Designing a minibinder for a helical face of ParE

A leucine stands out from a helix of ParE, the toxin of an alphaproteobacterial type II toxin-antitoxin system, parDE. Its large nonpolar side chain sits between acidic neighbours, with small alanines on the following turns.

Target sequence: MAKLIVSPQAELDTATIVAMLTDTAGTSVAERYRRDFEELFERFTKFPTSGSPRRSLSRYARIGVVAPYVVIYEHRGETVRIVRVLDGRRNITRKLVRE

Starting binder, 79 residues: EEEKLFKFLLRYIRYALRRLARSKKSKSRENREVFKRLDRIFRNMTRYLRRKNTPQSRRQLRELRRERKEFDRIVRRFR

A model of the two together, with the target as the first chain:
Amino acid sequence: MAKLIVSPQAELDTATIVAMLTDTAGTSVAERYRRDFEELFERFTKFPTSGSPRRSLSRYARIGVVAPYVVIYEHRGETVRIVRVLDGRRNITRKLVRE
Amino acid sequence: EEEKLFKFLLRYIRYALRRLARSKKSKSRENREVFKRLDRIFRNMTRYLRRKNTPQSRRQLRELRRERKEFDRIVRRFR
């Protein structure tokens, strides 16, 4: 199993989404998303190449989906690093990922 | 459980505040983005907890407001 690192940006992305969903859709929906993000991150530690490559973002970048959100991670060696969690309906560029 | 979700969010708020308080470049674009995201979390959760209006949610709102005060102090000191 790969080592999981969740970047501070990705942690804040996730918290922002969960807080917004709590306010707009209720705690049941927000908890489902929180759990789904956690499960997807864990799945990447077991299957680091399961996400689709996205070389346009970086050499090691891959993505997974908790609709409508996209989880951007990098797999390098024995490490999976969650880089960002972004709304997949946005235009996702290198600049946006680095913010 | 609602308490579990609130504690999850509070943990991340506290972590983000500690990192922000230690930052030497408070006016960087990265830090401004952190300020915006924390402000959104505070606003969303404040609205929710006020609307829910139970003894538990009022206690949670008091906790959240303490963190908001610390956030405001950090933002002011970086001027």

All structures and outcomes here are computed, with nothing measured in a laboratory.

That leucine is target Leu12, and the alanines are Ala15 and Ala19. The binder lays its first two helices along this face. Each design below is compared with the template, meaning the best design so far, beginning with the starting binder.

Where does Leu5His/Phe8Gln belong: predicted stronger binder, weaker binder, or no change?

Prediction: A much weaker binder. In the template's first helix, Leu5 rests on target Val18 and Thr27, and Phe8 on target Val18 and Arg34. The variant cannot be placed reliably. Polar side chains probably cover the valine poorly, though neither replacement is tested alone.

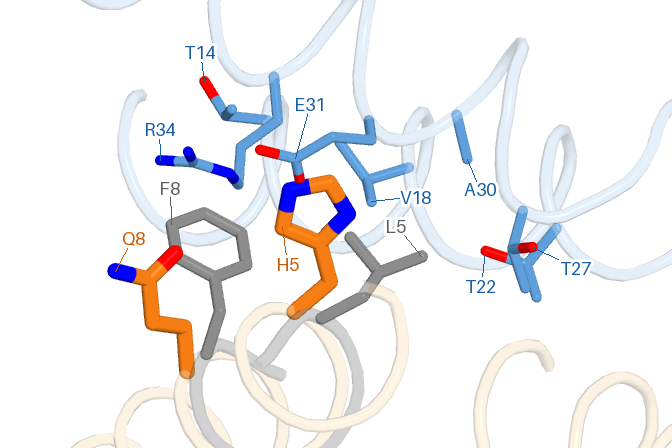
Leu5His/Phe8Gln laid onto the template's pose near target Val18, Thr27 and Arg34, with old side chains gray, new ones orange and target residues blue. In every panel, a dashed line is a polar contact in that particular model; only those that persist from model to model count as bonds in the text.

Is Glu2Asp/Leu38Tyr expected to bind worse than the template?

Prediction: No, it is about equivalent. Shortening binder Glu2 to aspartate leaves it only grazing target Thr27. On the second helix, Tyr38 settles against target Leu12, which the leucine scarcely reached. These changes may be minor or may cancel, and neither is kept.

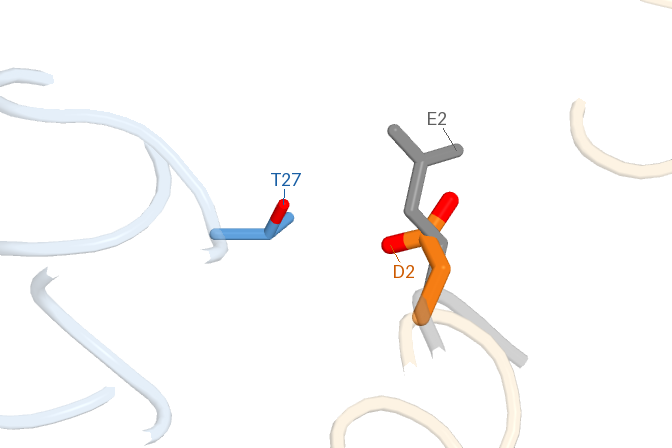
Glu2Asp beside target Thr27.

Could Leu5Phe/Arg37Tyr boost predicted affinity?

Prediction: No, it likely reduces binding greatly. The template's Leu5 lies against target Val18 and Thr27, while its Arg37 touches target Leu12 and pairs with Asp13. With rings at both positions, no dependable arrangement emerges. Crowding is one possible cause, and the template stays.

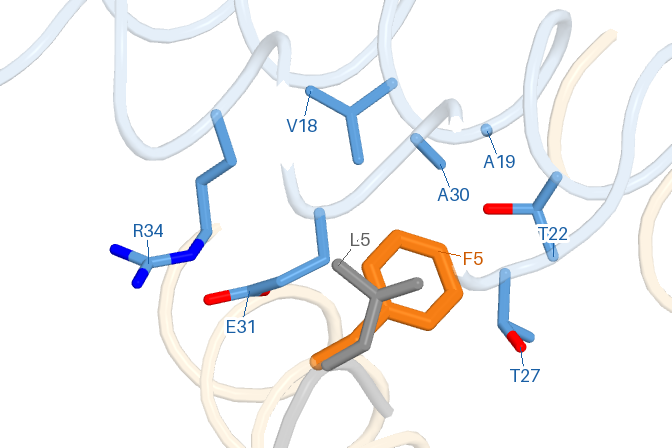
Leu5Phe laid onto the template's pose near target Val18, Thr22 and Thr27.

Would Arg37Ser/Asp72Asn be a gain or a loss for modelled binding?

Prediction: A gain. Binder Arg37, on the second helix, forms a salt bridge with target Asp13 but also sits near the positive target Arg84. Serine gives up both while still touching Leu12. Relief of repulsion may outweigh the lost bridge. Binder position 72, on the third helix, has no lasting target contact before or after, but an indirect contribution is possible. This design becomes the template.

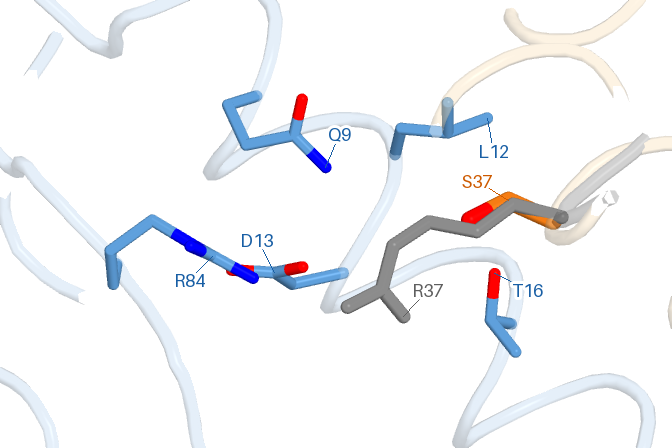
Arg37Ser among target Leu12, Asp13 and Arg84.

True or false: Leu5Ala/Arg19Met would cost the binder some predicted binding?

Prediction: True, binding weakens. The binder adopts a different pose. Its position 5 leaves target Val18, Thr22 and Thr27 for Leu12, and position 19 leaves target Pro8 to brush Glu31. Alanine may be too small to hold the first helix in place, although the methionine could also matter.

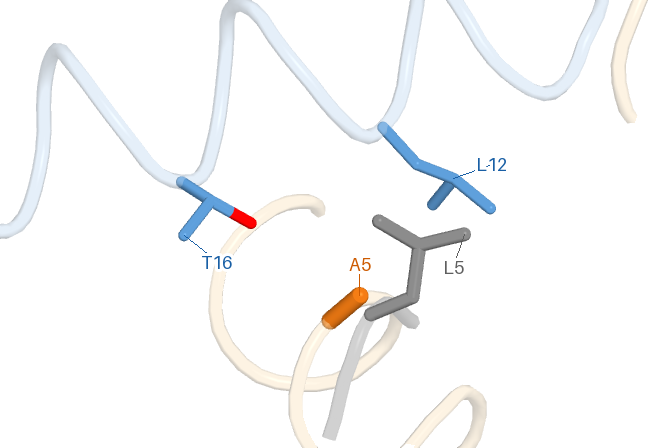
Leu5Ala near target Leu12 and Thr16, with the old binder laid onto the new pose.

With Phe8Tyr/Leu38Lys, is computed binding tightened or loosened?

Prediction: Loosened a great deal, by the look of it. Binder Tyr8 still meets target Val18 and Arg34. Lys38 loses the leucine's faint touch on target Leu12, and binder Glu33 now lies near the similarly charged target Glu99. Partly burying a hydroxyl or a charge could be costly, but the contacts do not clearly explain so large a drop.

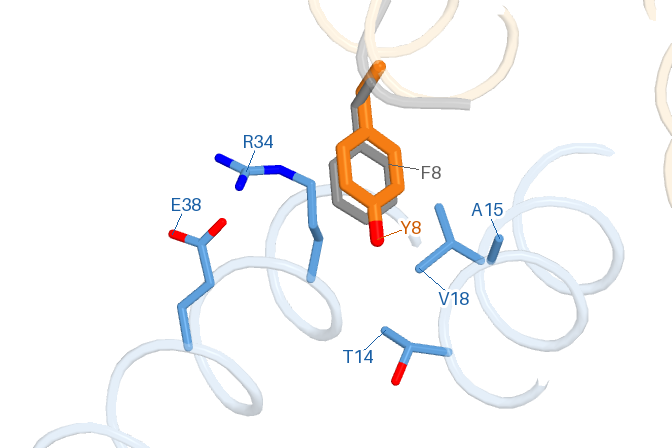
Phe8Tyr beside target Val18 and Arg34.

Which predicted bin fits Leu9Glu/Tyr48Phe: stronger binder, weaker binder, or no change?

Prediction: A much weaker binder. Binder Leu9 covers target Ala15, Val18 and Ala19. Glutamate hydrogen-bonds to the Ala19 backbone but lets go of Val18, as does binder Leu5. On the second helix, Phe48 keeps target Thr22 and Thr27 but loses Asp23. A likely cost is stripping water from a carboxylate on a nonpolar patch, though the missing tyrosine hydroxyl may add to it.

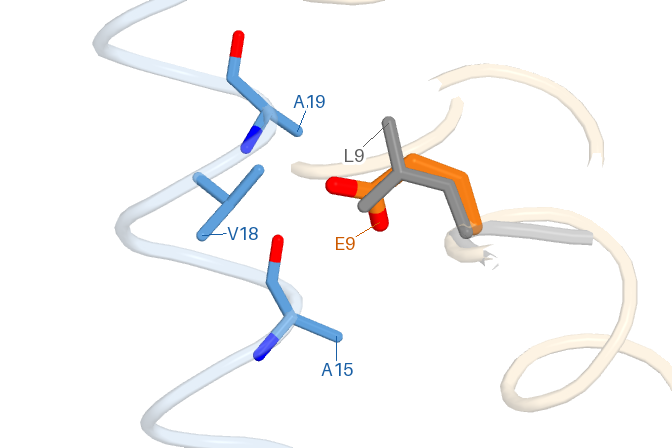
Leu9Glu against target Ala15, Val18 and Ala19.

Is Leu9Gly/Glu30Gln a poorer modelled binder than the template?

Prediction: Yes, far poorer. Glutamine removes the charge that binder Glu30 holds near target Glu99, yet the complex has no trustworthy arrangement. Glycine offers no side chain to cover target Ala15, Val18 and Ala19, and it tends to destabilize helices, so losing Leu9 is the more plausible cause.

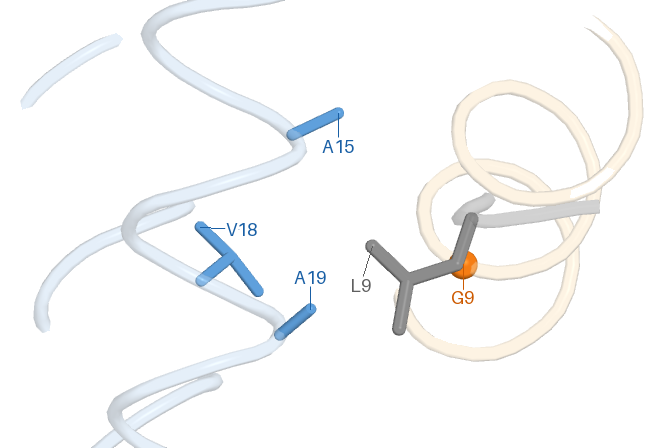
Leu9Gly at target Ala15, Val18 and Ala19.

Could Glu30Phe/Leu38Phe raise the expected affinity?

Prediction: No, it likely reduces binding. Binder position 30 trades its repulsion with target Glu99 for contact with Pro8 and Gln9, and Phe38 engages target Leu12 more fully than leucine did. These contacts look favorable and do not explain the loss. Touching more of the target need not improve a design.

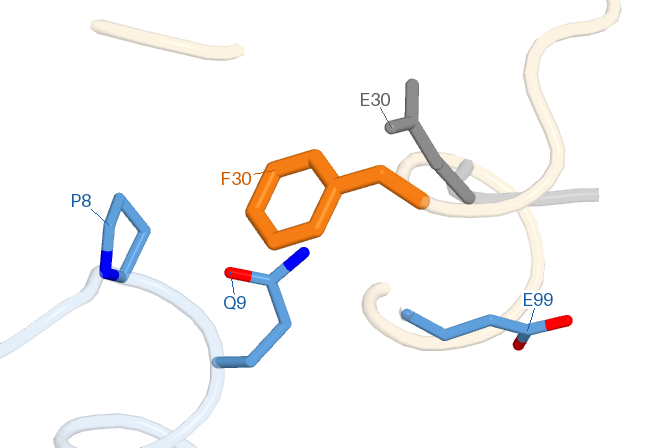
Glu30Phe with target Pro8, Gln9 and Glu99.

Would Phe8Thr/Tyr48Glu be a gain or a loss for predicted binding?

Prediction: Neither one. The binder shifts. Its Thr8 keeps target Val18 and trades Arg34 for Ala15, while Glu48 leaves target Thr22 and Asp23 and only skims Thr27. Binder Glu2 and Leu5 lose contacts too, but Lys4 reaches target Arg34 and forms a salt bridge with Glu38, which may compensate. The template is unchanged.

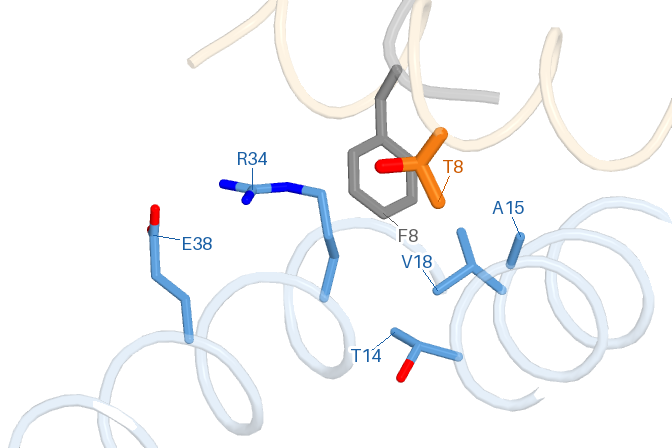
Phe8Thr near target Ala15, Val18, Arg34 and Glu38.

True or false: Lys4Glu/Ile41Trp would weaken modelled binding?

Prediction: True, and by a wide margin. In the template, Lys4 has no stable target partner, whereas Ile41, on the second helix, fits against target Ala15, Thr16 and Ala19. The variant finds no convincing placement. Small target residues let a helix approach closely, so tryptophan probably lacks room, although the charge reversal may contribute.

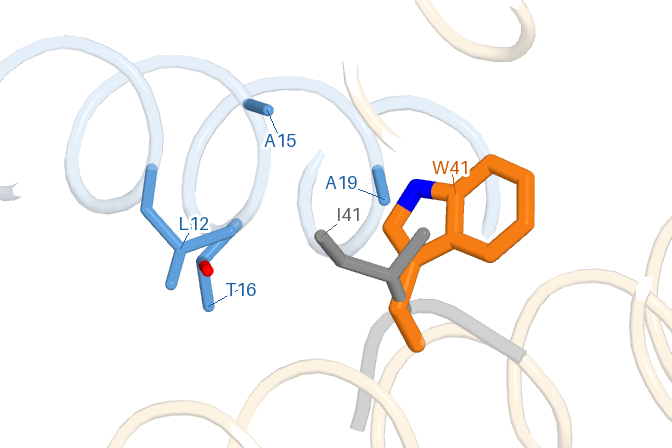
Ile41Trp laid onto the template's pose near target Ala15, Thr16 and Ala19.

With Phe8Ala/Glu30Pro, is predicted binding tightened or loosened?

Prediction: Much loosened, it seems. The binder sits differently, with Ala8 on target Thr16 instead of Val18 and Arg34. Its Pro30 sheds the repulsion with target Glu99 but makes no lasting contact. Both the loss of the ring and a helix-disrupting proline could be responsible.

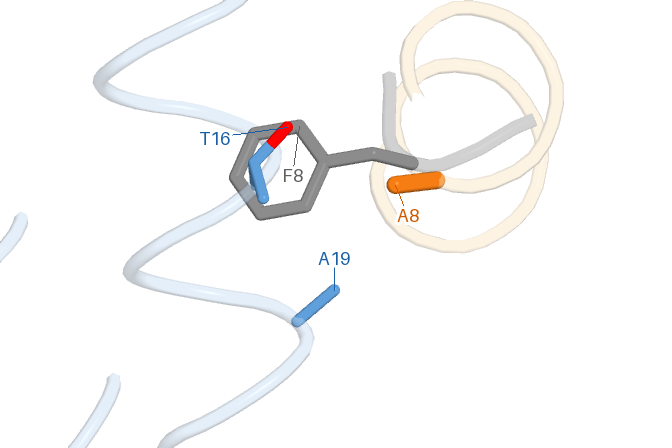
Phe8Ala near target Thr16 and Ala19, with the old binder laid onto the new pose.

How would you sort Leu5Val/Val34Ile: predicted stronger binder, weaker binder, or no change?

Prediction: No appreciable change. Binder position 5 exchanges target Val18, Thr22 and Thr27 for Ala30 and Glu31. Ile34 rests on target Leu12 just as valine did, and binder Arg40 loses target Thr16. Modest changes among branched nonpolar side chains appear tolerated here, but neither is carried forward.

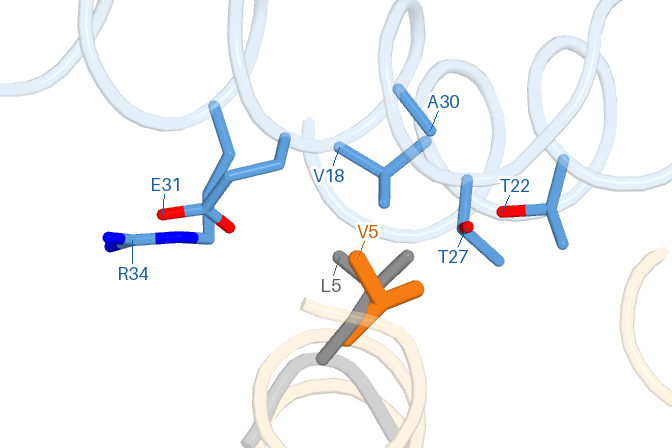
Leu5Val among target Val18, Thr27, Ala30 and Glu31.

Is Arg19Trp/Ser37Gln expected to bind worse than the template?

Prediction: No, it is roughly equivalent. Binder Trp19 takes over the arginine's contact with target Pro8. Gln37 stays on target Leu12 and adds hydrogen bonds to Gln9 and Asp13. These may merely replace bonds to water, and the template keeps its Arg19 and Ser37.

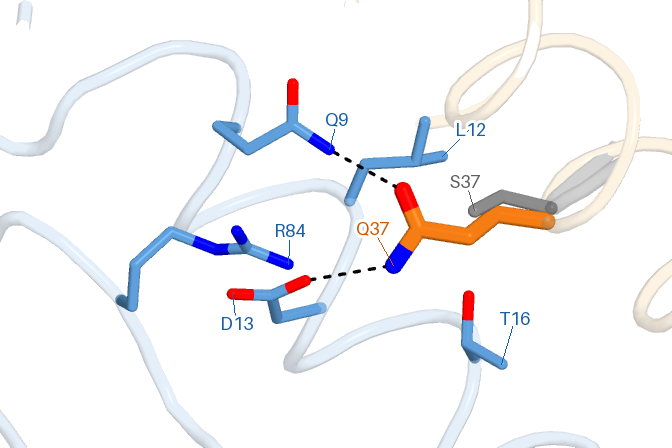
Ser37Gln with target Gln9, Leu12 and Asp13.

Could Tyr12Arg/Arg40Leu boost computed affinity?

Prediction: Yes, it likely boosts binding. On the first helix, Arg12 keeps the tyrosine's contacts with target Glu11 and Ala15 and adds a salt bridge to Glu11. On the second, Leu40 lies on target Thr16 as arginine did, perhaps suiting its methyl group better. Binder Glu33 also gains a salt bridge with target Arg84, and Ser37 a hydrogen bond to target Gln9. The credit cannot be divided, and both replacements enter the template.

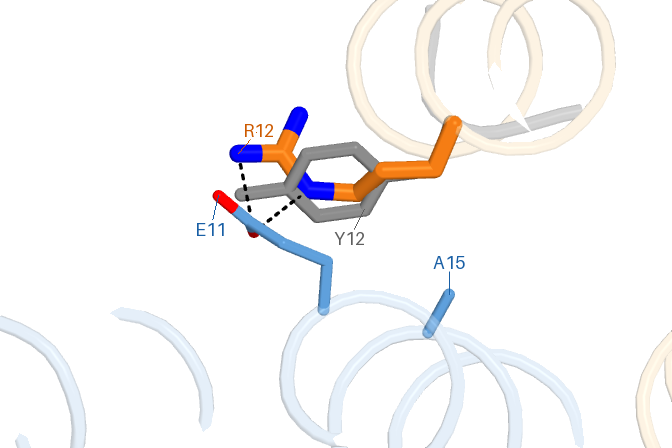
Tyr12Arg beside target Glu11 and Ala15.

Would Glu1Met/Arg12Ile be a gain or a loss for expected binding?

Prediction: Neither one. Binder Ile12 forfeits the salt bridge but touches target Leu12 as well as Glu11 and Ala15. Met1 brushes target Thr22 and Thr27, where glutamate had no steady partner, while binder Ser37 loses its hydrogen bond. Nonpolar contact may make up for the lost polar pairings. The template retains Arg12.

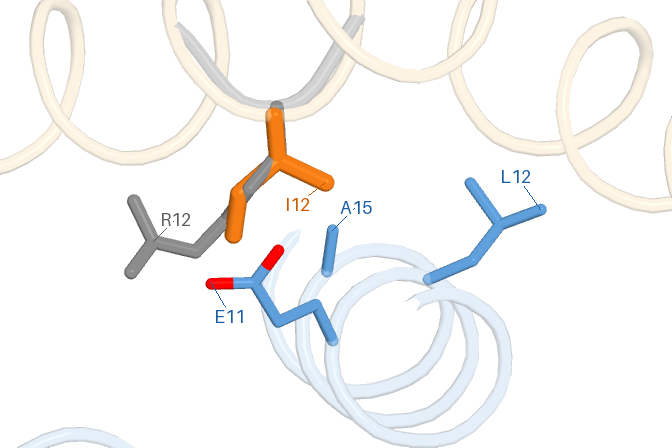
Arg12Ile against target Glu11, Leu12 and Ala15.

True or false: Tyr15Arg/Val34Ala would cost some predicted binding?

Prediction: False; binding stays about level. Binder position 15 moves from target Pro8 to a salt bridge with Glu11, while binder Arg12 loses its own. Ala34 leaves target Leu12 and makes a backbone hydrogen bond to Gln9, as binder Leu38 closes onto Leu12. The contacts seem to change hands without net benefit, so the template stays.

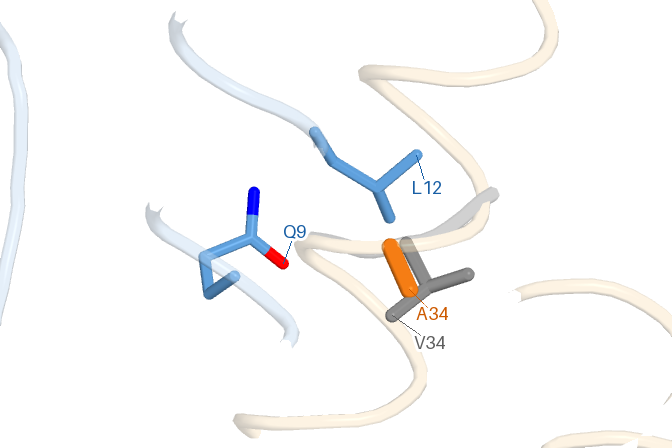
Val34Ala near target Gln9 and Leu12.

The best design overall carries Tyr12Arg/Arg37Ser/Arg40Leu/Asp72Asn. It is predicted to bind far better than the starting binder, with a confidently modelled interface.

Final sequence: EEEKLFKFLLRRIRYALRRLARSKKSKSRENREVFKSLDLIFRNMTRYLRRKNTPQSRRQLRELRRERKEFNRIVRRFR

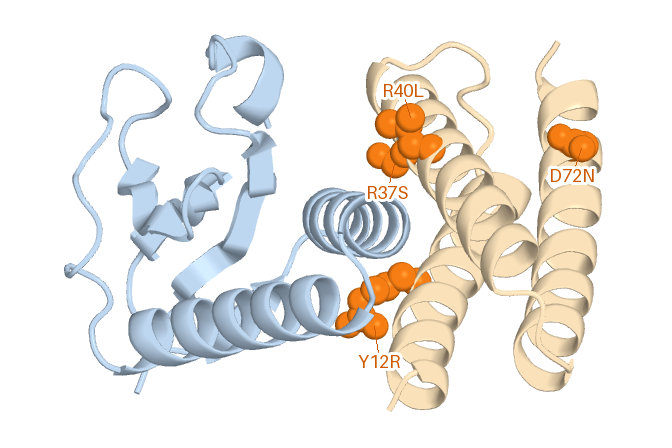
The whole final complex, with the target pale blue, the binder pale orange and the side chains that differ from the start as orange spheres.

The predictions favor a nonpolar core over target Ala15, Val18 and Ala19, supplied by binder Leu5, Phe8, Leu9 and Ile41. Because replacements come in pairs, each position's preference is an inference. Leucine appears to suit position 9, isoleucine position 41, and leucine or valine position 5. Phenylalanine serves at position 8, though threonine is tolerated in a shifted pose. Farther along, binder Asn44, Met45, Arg47, Tyr48 and Arg51 surround target Thr22 and Asp23, with the arginines pairing with the aspartate. Of these, only Tyr48 is ever varied.

Around the core, the predictions favor a neutral polar side chain, serine or glutamine, at binder position 37 near target Arg84. They also favor Leu40 over target Thr16 together with arginine or isoleucine at position 12, so a salt bridge there appears optional. They argue against glutamate or glycine at position 9, rings at 5 or 41, alanine at 5 or 8, and a positive charge beside target Arg84.